Engineer: The target is the Sporulation initiation factor Spo0A C-terminal domain-containing protein from Lachnospiraceae.

Target sequence: MREKNIYEKIAEKYNTTPEEVRREMQIAIDTGFDNPDPAVQEEWKKMTLKGERPTPEEVINYAVKKTKRKIKI

Starting antibody Fv, numbered sequentially along each chain: VH: QVQLVESGGGVVQPGRSLRLSCAASGFIFMVSNMHWVRQAPGKGLEWVAVINSLLDLTYSVDSVKGRFTISRDNSKNTLFLQMNSLRAEDTAVYYCAKDTGQGGVSLAFDVWGQGTTVTVSS VL: QSVLTQPPSVSAAPGQKVTISCSGSSSNIGRYSVSWYQQLPGTAPKLLIYDNNQRPSGIPDRFSGSKSGTSTTLGITGLQTGDEADYYCGTLDSKLWSLVFGGGTKLTVL

This is the structural model for those sequences.
């Protein structure tokens, strides 16, 4: 049996679906990304993004790299 | 049922510290952006601070920078506001709030707690 | 002293219509979506309008929002005595680098 991904782990904890978890992550990321403070924008610039806006996968990868640890659930 | 419940308010002297807590239930707390908003007696709403999803980036209004720290414990679904060096002008009802997941460049608070009262007086 | 200006009070009779204005600038209302909040006496604020003109589930359609340029308006029709409350507009501000609320408007239903 394969290890559950982060969306599945969170979904189990909150009794919901991985799709709902990912959707909520994206919405929160979008709101945070639109914060006008220059210091917040400098932190977003440190991420490697494929497009114009961060995805949940890109934020998770950055958070893991920054802390050198898996995200605790 | 989505719910936020604040606690930890009280009467304190200027210069002292107080820690507010906000217990969350009914939504995916750890992936949500969480805020504190305050309201001085007879006055309007003032945004105080935010902690963002996943990265725990924090931001606060200039008047509290260096004195207030927003934080959270995702394992307990609890948001905190550590308030140091309290001043009379910090007297207010403090609300925790969840921003809405309704998209775009908008920021709106769809869930609010009932508030907890902080009174700073000598 | 908010950067978002609301009239301090408005009033109208039951069954009538009222509008509440909120004026800002290109750094706030002119750039970001607006939300509106109702605060009944002794209670926490409640979201009425988000994204300029959208109603959350459970908010009746007699509440409406609109935005033009750097101004936004909350409309309330069919006024009821239970609508007596303070009303706040809110949005981001790119010069203050924060969320800002209007000073609030007290609605009295005569």
């Amino acid at each position: 049996m394969r290890e559950k991904n982060i969306y599945e782990k969170i979904a189990e904890k909150y009794n919901t679906t991985p799709e709902e978890v990912r959707r909520e992550m994206q919405i929160a990321i979008d709101t945070g990304f639109d914060n006008p403070d220059p210091a917040v924008q400098e932190e977003w610039k440190k991420m490697t993004l494929k497009g114009e806006r961060p995805t949940p996968e890109e934020v998770i990868n950055y958070a893991v790299k920054k802390t050198k640890r898996k995200i605790k659930i | 049922q989505v719910q936020l419940v604040e606690s930890g308010g009280g009467v304190v002297q200027p210069g002292r510290s107080l820690r507010l807590s906000c217990a969350a239930s009914g939504f995916i707390f750890m992936v949500s952006n969480m805020h504190w908003v305050r309201q001085a007696p007879g006055k309007g709403l003032e945004w105080v601070a935010v902690i963002n999803s996943l990265l725990d980036l924090t931001y606060s209004v200039d008047s509290v920078k260096g004195r207030f720290t927003i934080s959270r414990d995702n394992s307990k679904n609890t948001l905190f506001l550590q308030m140091n060096s309290l001043r009379a002008e910090d007297t207010a009802v403090y609300y925790c709030a969840k921003d809405t997941g309704q998209g775009g460049v908008s920021l709106a608070f769809d869930v609010w707690g009932q508030g907890t009262t902080v009174t700073v007086s000598s | 002293q908010s950067v978002l200006t609301q009239p301090p009070s408005v009033s109208a009779a039951p069954g009538q219509k009222v509008t509440i204005s909120c004026s800002g600038s290109s750094s706030n209302i002119g750039r970001y979506s607006v939300s509106w909040y109702q605060q009944l006496p002794g209670t926490a604020p409640k979201l009425l309008i988000y994204d300029n003109n959208q109603r959350p589930s459970g908010i009746p359609d007699r509440f409406s929002g609109s935005k033009s340029g750097t101004s936004t308006t909350l409309g309330i029709t069919g006024l009821q005595t239970g609508d007596e409350a303070d009303y706040y507009c809110g949005t981001l501000d790119s010069k203050l680098w924060s969320l800002v609320f209007g000073g609030g408007t007290k609605l009295t239903v005569l």

Analyst: All structures and binding outcomes here are computed predictions, not measurements.

Engineer: Is the candidate with heavy-chain M30S + L54P better, worse or a tie against the start?

Analyst: Worse, as predicted. M30 in CDR-H1 rests against target I10, Y14 and I73, and L54 in CDR-H2 against target M25 and V59. Both edits remove hydrophobic surface, and proline also constrains the backbone. The candidate has no reliable pose, so either edit could be responsible.

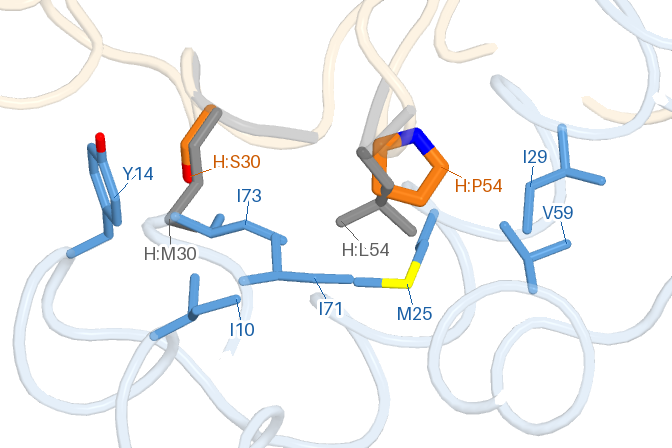
Heavy-chain M30S + L54P near target I10, Y14, M25 and V59, with old side chains gray, new ones orange and target residues blue. Here and below, any dashes link polar atoms that lie close in one sampled model; a bond that most other predictions lack is treated as absent in the text.

Engineer: Which way does binding move with heavy-chain V31Y?

Analyst: Sharply downward, in the prediction. This CDR-H1 valine sits against target E24 and M25. The tyrosine variant cannot be placed with confidence, but its ring is plausibly too large for a spot so close to the target helix.

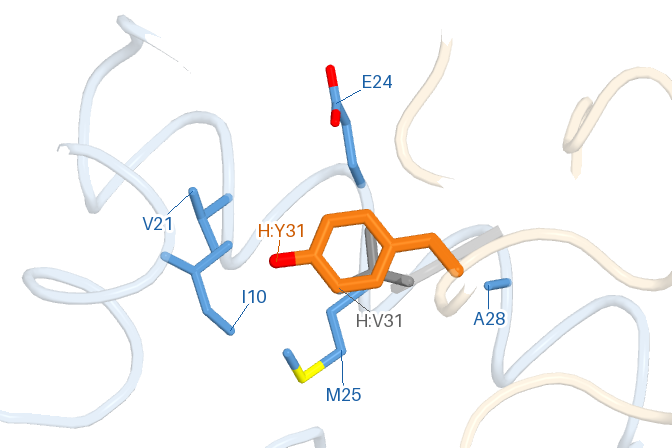
Heavy-chain V31Y with target V21, E24, M25 and A28.

Engineer: If the binder carried heavy-chain Y59F, would it bind more strongly?

Analyst: No, it is expected to weaken greatly. Y59 in CDR-H2 lies against target D37. Phenylalanine lacks only the hydroxyl, which suggests that a polar group matters beside this aspartate. No hydrogen bond is identified there, though, and the new pose is uncertain, so the contacts leave the size of the loss unexplained.

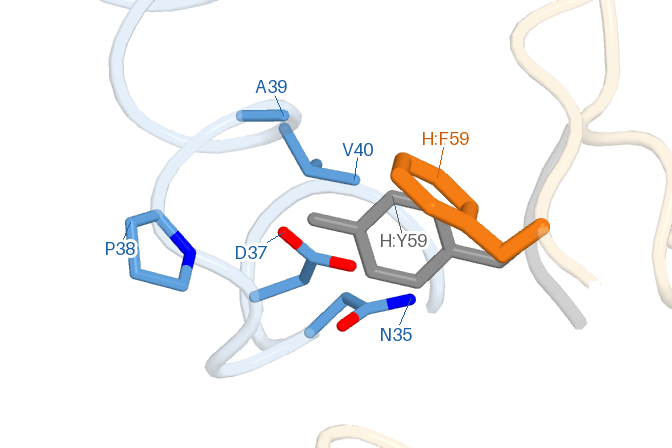
Heavy-chain Y59F with target N35, D37 and V40.

Engineer: How does heavy-chain L54I + light-chain Y32D rate for affinity?

Analyst: Strongly negative, by prediction. Heavy-chain L54 meets target M25 and V59, while light-chain Y32 in CDR-L1 only grazes target D34 and P36. No dependable pose emerges. Isoleucine branches nearer the backbone and may fit poorly, and the new aspartate may repel target D34, but the effects cannot be separated.

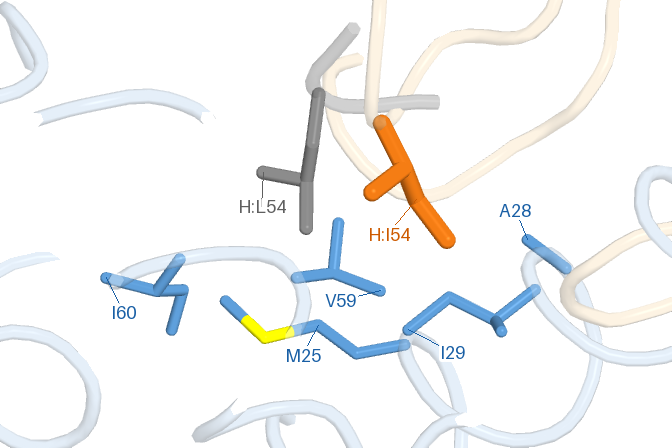
Heavy-chain L54I, overlaid on the earlier design's pose, with target M25, I29 and V59.

Engineer: And light-chain Y32A alone: better, worse or a tie?

Analyst: Predicted to be far worse. The tyrosine's faint contact with target D34 and P36 does not account for that, and the alanine variant's placement is unresolved. The ring might support the neighboring binder loops.

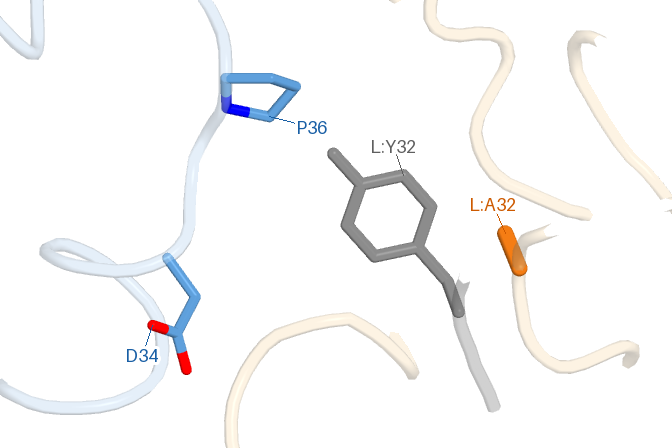
Light-chain Y32A with target D34 and P36.

Engineer: In which direction does heavy-chain G101P take binding?

Analyst: Downward: modelled binding deteriorates. G101 in CDR-H3 just brushes target I27. There is no trustworthy pose for the proline variant, but its ring may restrict a backbone shape the loop needs. The start remains the working design.

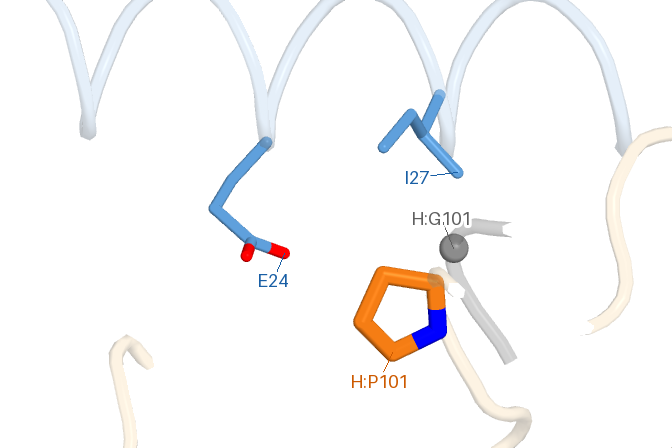
Heavy-chain G101P with target E24 and I27.

Engineer: Would heavy-chain G101S make binding stronger?

Analyst: Yes, it is predicted to get stronger. Where glycine only skimmed target I27, serine lies against target E24 and makes a backbone hydrogen bond to target R23. A small polar residue seems to suit this charged stretch of helix. G101S enters the working design.

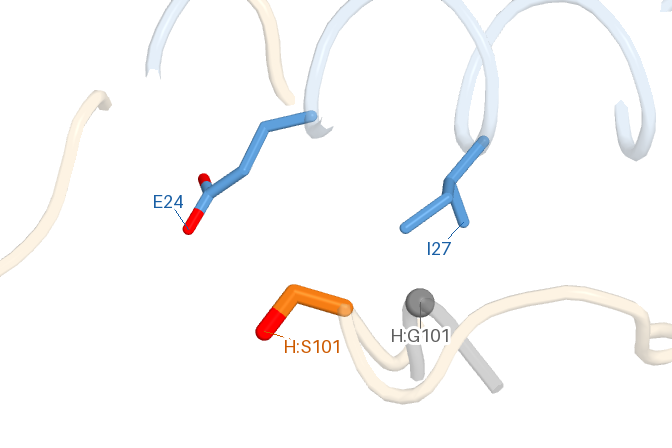
Heavy-chain G101S with target E24 and I27.

Engineer: Is heavy-chain L54R positive, negative or null for affinity?

Analyst: Negative, by a large computed margin. Leucine's partners, target M25 and V59, are hydrophobic, and placing a long, charged arginine there is probably costly, although no firm pose shows it. This time the loss belongs to position 54 alone.

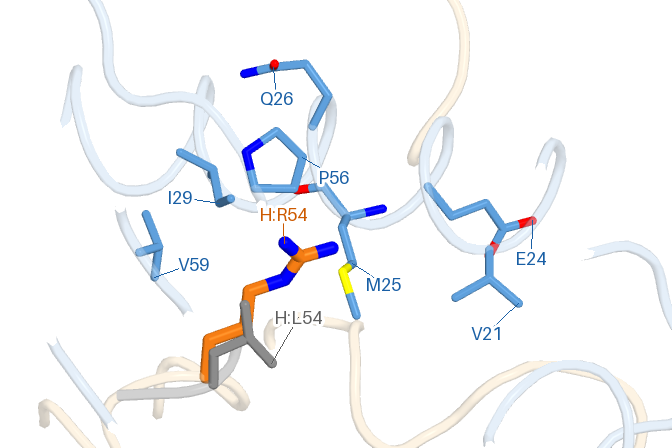
Heavy-chain L54R, overlaid on the earlier design's pose, with target M25, I29 and V59.

Engineer: How would you tag heavy-chain L55V + light-chain Y32N against the working design?

Analyst: Far worse, in the prediction. Heavy-chain L55 in CDR-H2 nestles among target W44, M47, V59, Y62 and A63, a hydrophobic patch that valine may be too short to fill. However, the candidate's pose is uncertain, and replacing light-chain Y32 with alanine is costly by itself, so the loss cannot be pinned on L55V.

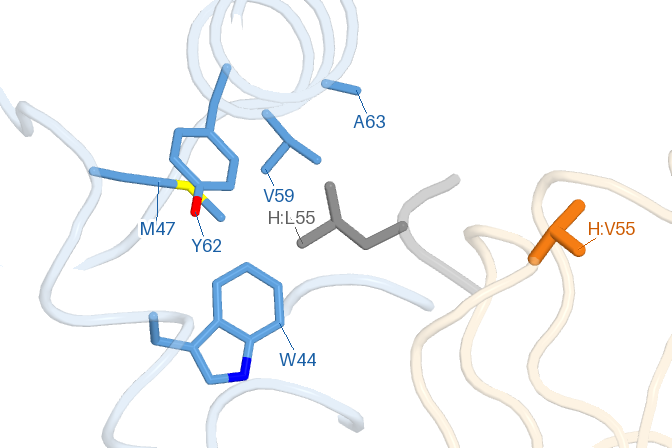
Heavy-chain L55V, overlaid on the earlier design's pose, with target W44, M47, V59, Y62 and A63.

Engineer: Does light-chain W97S move binding up or down?

Analyst: Neither: predicted binding stays about level. The CDR-L3 tryptophan covers target P36, D37 and P38, whereas serine keeps only D37. The ring's extra coverage apparently adds little. The working design keeps tryptophan at this step.

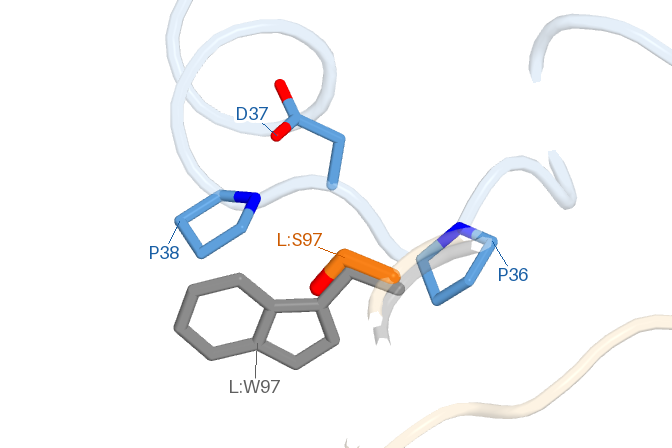
Light-chain W97S with target P36, D37 and P38.

Engineer: With heavy-chain V105R, would the binder hold more tightly?

Analyst: Yes, tighter binding is expected. In the working design, this CDR-H3 valine hardly reaches target T31. Arginine extends to target D30 and R53 and forms a salt bridge with target D34, which presumably outweighs the nearby positive charge of R53. Heavy-chain framework residue N77 also settles against target Y14. V105R is carried forward.

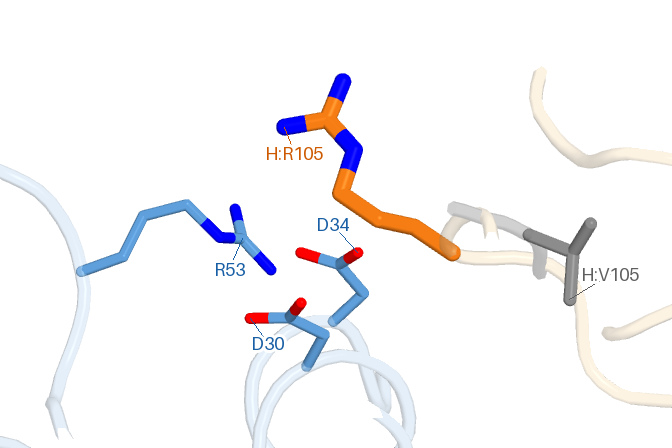
Heavy-chain V105R with target D30, D34 and R53.

Engineer: What is the affinity rating for heavy-chain S101F?

Analyst: Strongly negative, as modelled. Serine now has only light contact with target R23, E24 and I27. Phenylalanine presses against target I27 and D30, while heavy-chain R105 loses contact with target D30 and R53. The ring may gain its place by displacing the arginine.

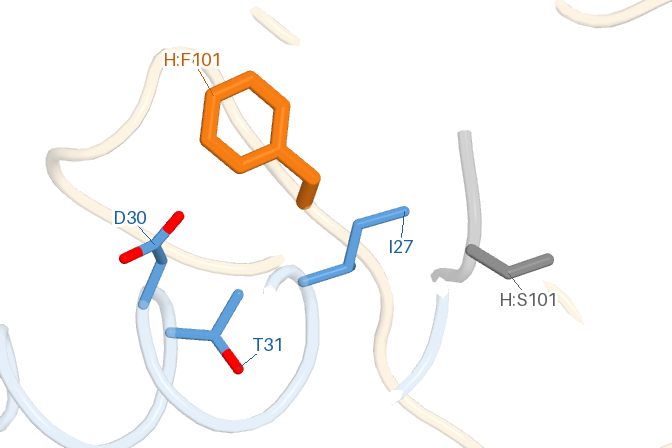
Heavy-chain S101F, with the old binder overlaid on the new pose, near target I27, D30 and T31.

Engineer: Better, worse or a tie for heavy-chain L57I + D110L?

Analyst: Worse, by prediction. L57 in CDR-H2 contacts target E43, and isoleucine adds target V40 and W44. Position 110 in CDR-H3 has no consistent target contact with either side chain. The contacts do not explain the loss. Removing the aspartate might unsettle the base of its loop, but neither edit is isolated.

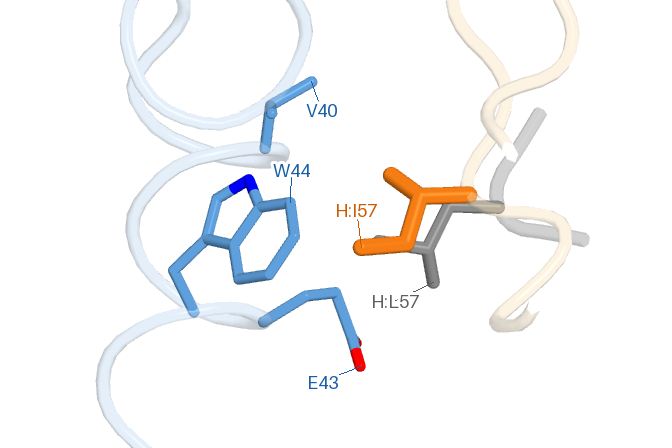
Heavy-chain L57I with target V40, E43 and W44.

Engineer: Where does binding go with heavy-chain F27W + L107F?

Analyst: Steeply downward, in the model. Position 27 in CDR-H1 only skims target Y14 before and after, while phenylalanine at 107 in CDR-H3 loosens leucine's contact with target T31. Heavy-chain I28 also comes away from target E24, heavy-chain M30 no longer rests on target Y14, and heavy-chain N74 loses its backbone hydrogen bond to target K13. Added bulk at either site may shift the binder.

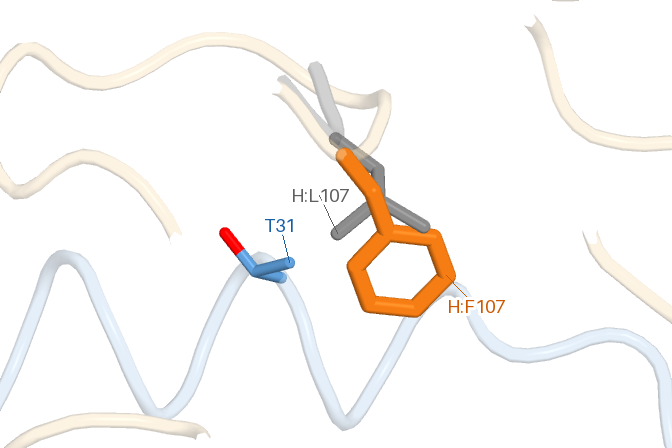
Heavy-chain L107F with target T31.

Engineer: Would binding strengthen with heavy-chain S101N?

Analyst: No, it is predicted to weaken instead. Of serine's light contacts with target R23, E24 and I27, asparagine retains only I27, and heavy-chain R105 again loses target D30. Together with phenylalanine, this suggests there is little room for anything larger than serine, even a polar residue.

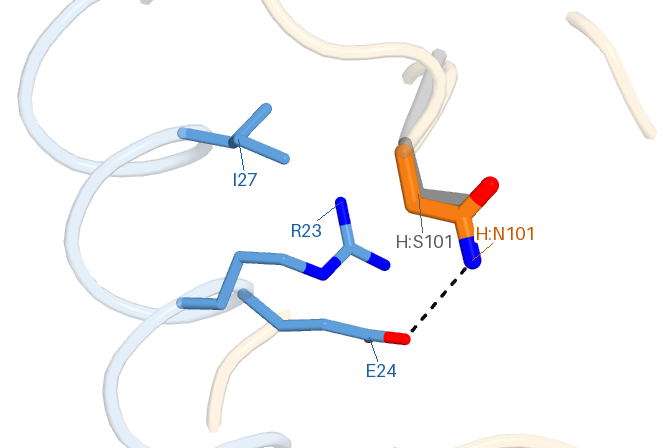
Heavy-chain S101N with target R23, E24 and I27.

Engineer: Positive, negative or null for heavy-chain L107N?

Analyst: Most likely null for predicted affinity. Asparagine rests against target T31 as leucine does, perhaps because threonine offers both a methyl and a hydroxyl. Heavy-chain S101 gains closer contact with target E24, while heavy-chain N77 sits less snugly on target Y14. The working design keeps leucine.

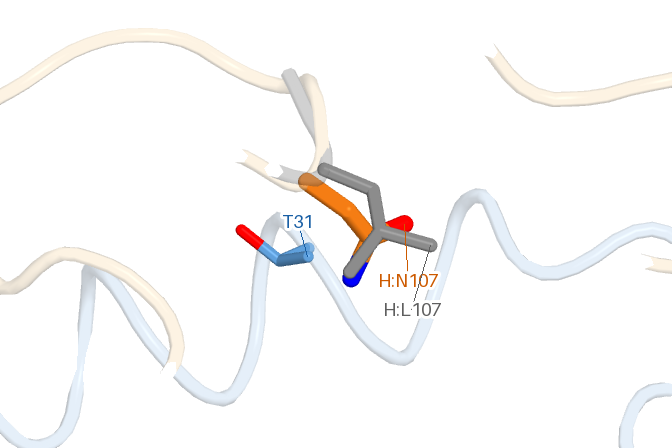
Heavy-chain L107N with target T31.

Engineer: Which tag fits heavy-chain N52L + light-chain W97S?

Analyst: Better, as computed. Heavy-chain N52 in CDR-H2 only grazes target G32 and V40. Leucine settles onto G32, where the lack of a side chain may leave room for a nonpolar group against the helix, and heavy-chain L54 gains target I29. Light-chain 97 goes from firm contact with target D37 and P38 to brushing those and P36. Since W97S alone ties in an earlier background, N52L is the likelier source of the gain, though it never appears alone. Both edits join the working design.

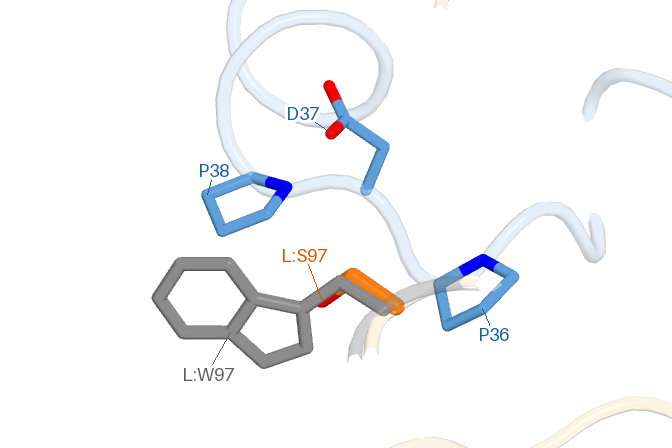
Light-chain W97S with target P36, D37 and P38.

Engineer: What direction does binding take with heavy-chain V31M + R105T?

Analyst: Downward, with a large predicted loss. Methionine at 31 keeps target M25 but trades target E24 for V21. Threonine at 105 gives up the salt bridge and only skims target T31 and D34. Heavy-chain I28 loses target V21 and E24, and heavy-chain M30 loses its backbone hydrogen bond to target Y14, although light-chain S97 moves onto target D37. Crowding in CDR-H1 and the missing charge could both contribute. Neither edit is kept.

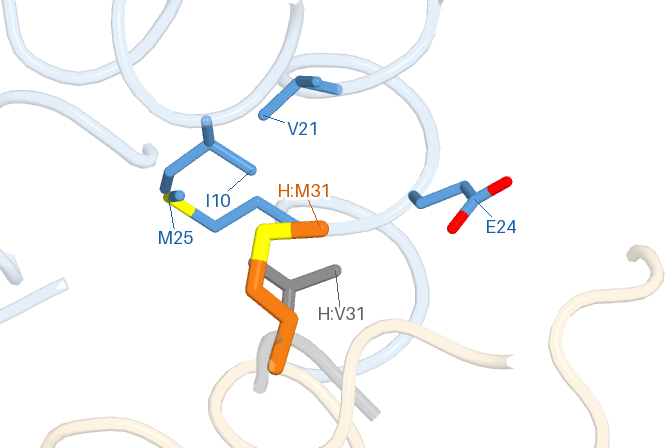
Heavy-chain V31M with target V21, E24 and M25.

Engineer: Which design is best overall?

Analyst: The one with heavy-chain N52L + G101S + V105R and light-chain W97S. It is predicted to bind far better than the start, and its interface is modelled with confidence.

Final sequence: VH: QVQLVESGGGVVQPGRSLRLSCAASGFIFMVSNMHWVRQAPGKGLEWVAVILSLLDLTYSVDSVKGRFTISRDNSKNTLFLQMNSLRAEDTAVYYCAKDTSQGGRSLAFDVWGQGTTVTVSS VL: QSVLTQPPSVSAAPGQKVTISCSGSSSNIGRYSVSWYQQLPGTAPKLLIYDNNQRPSGIPDRFSGSKSGTSTTLGITGLQTGDEADYYCGTLDSKLSSLVFGGGTKLTVL

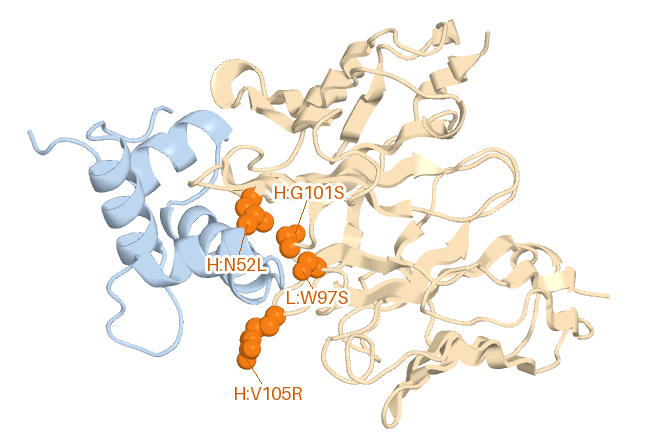
The whole final complex, with the target pale blue, the binder pale orange and side chains that differ from the start as orange spheres.

Engineer: What does this target want from a binder?

Analyst: The predictions favor a largely hydrophobic heavy-chain surface against the target's helices. In CDR-H1, I28, M30 and a compact V31 cover the area around target Y14, V21 and M25. In CDR-H2, leucines at 52, 54 and 55 meet target G32, I29, M25, M47, V59 and Y62. Hydrogen bonds supplement this, from heavy-chain N33, N74 and N77 to target A28, K13 and Y14 respectively.

In CDR-H3, they favor a small serine at 101 and an arginine at 105 within reach of target D34. They also favor keeping tyrosine at heavy-chain 59 and light-chain 32, despite modest contacts. Light-chain 97 tolerates serine, and heavy-chain 107 tolerates asparagine.

On the heavy chain, they argue against a large ring at 31, arginine at 54, and proline or larger side chains at 101. Shortening 30 or 55 and enlarging 27 or 107 also look risky, though that evidence comes only from paired edits.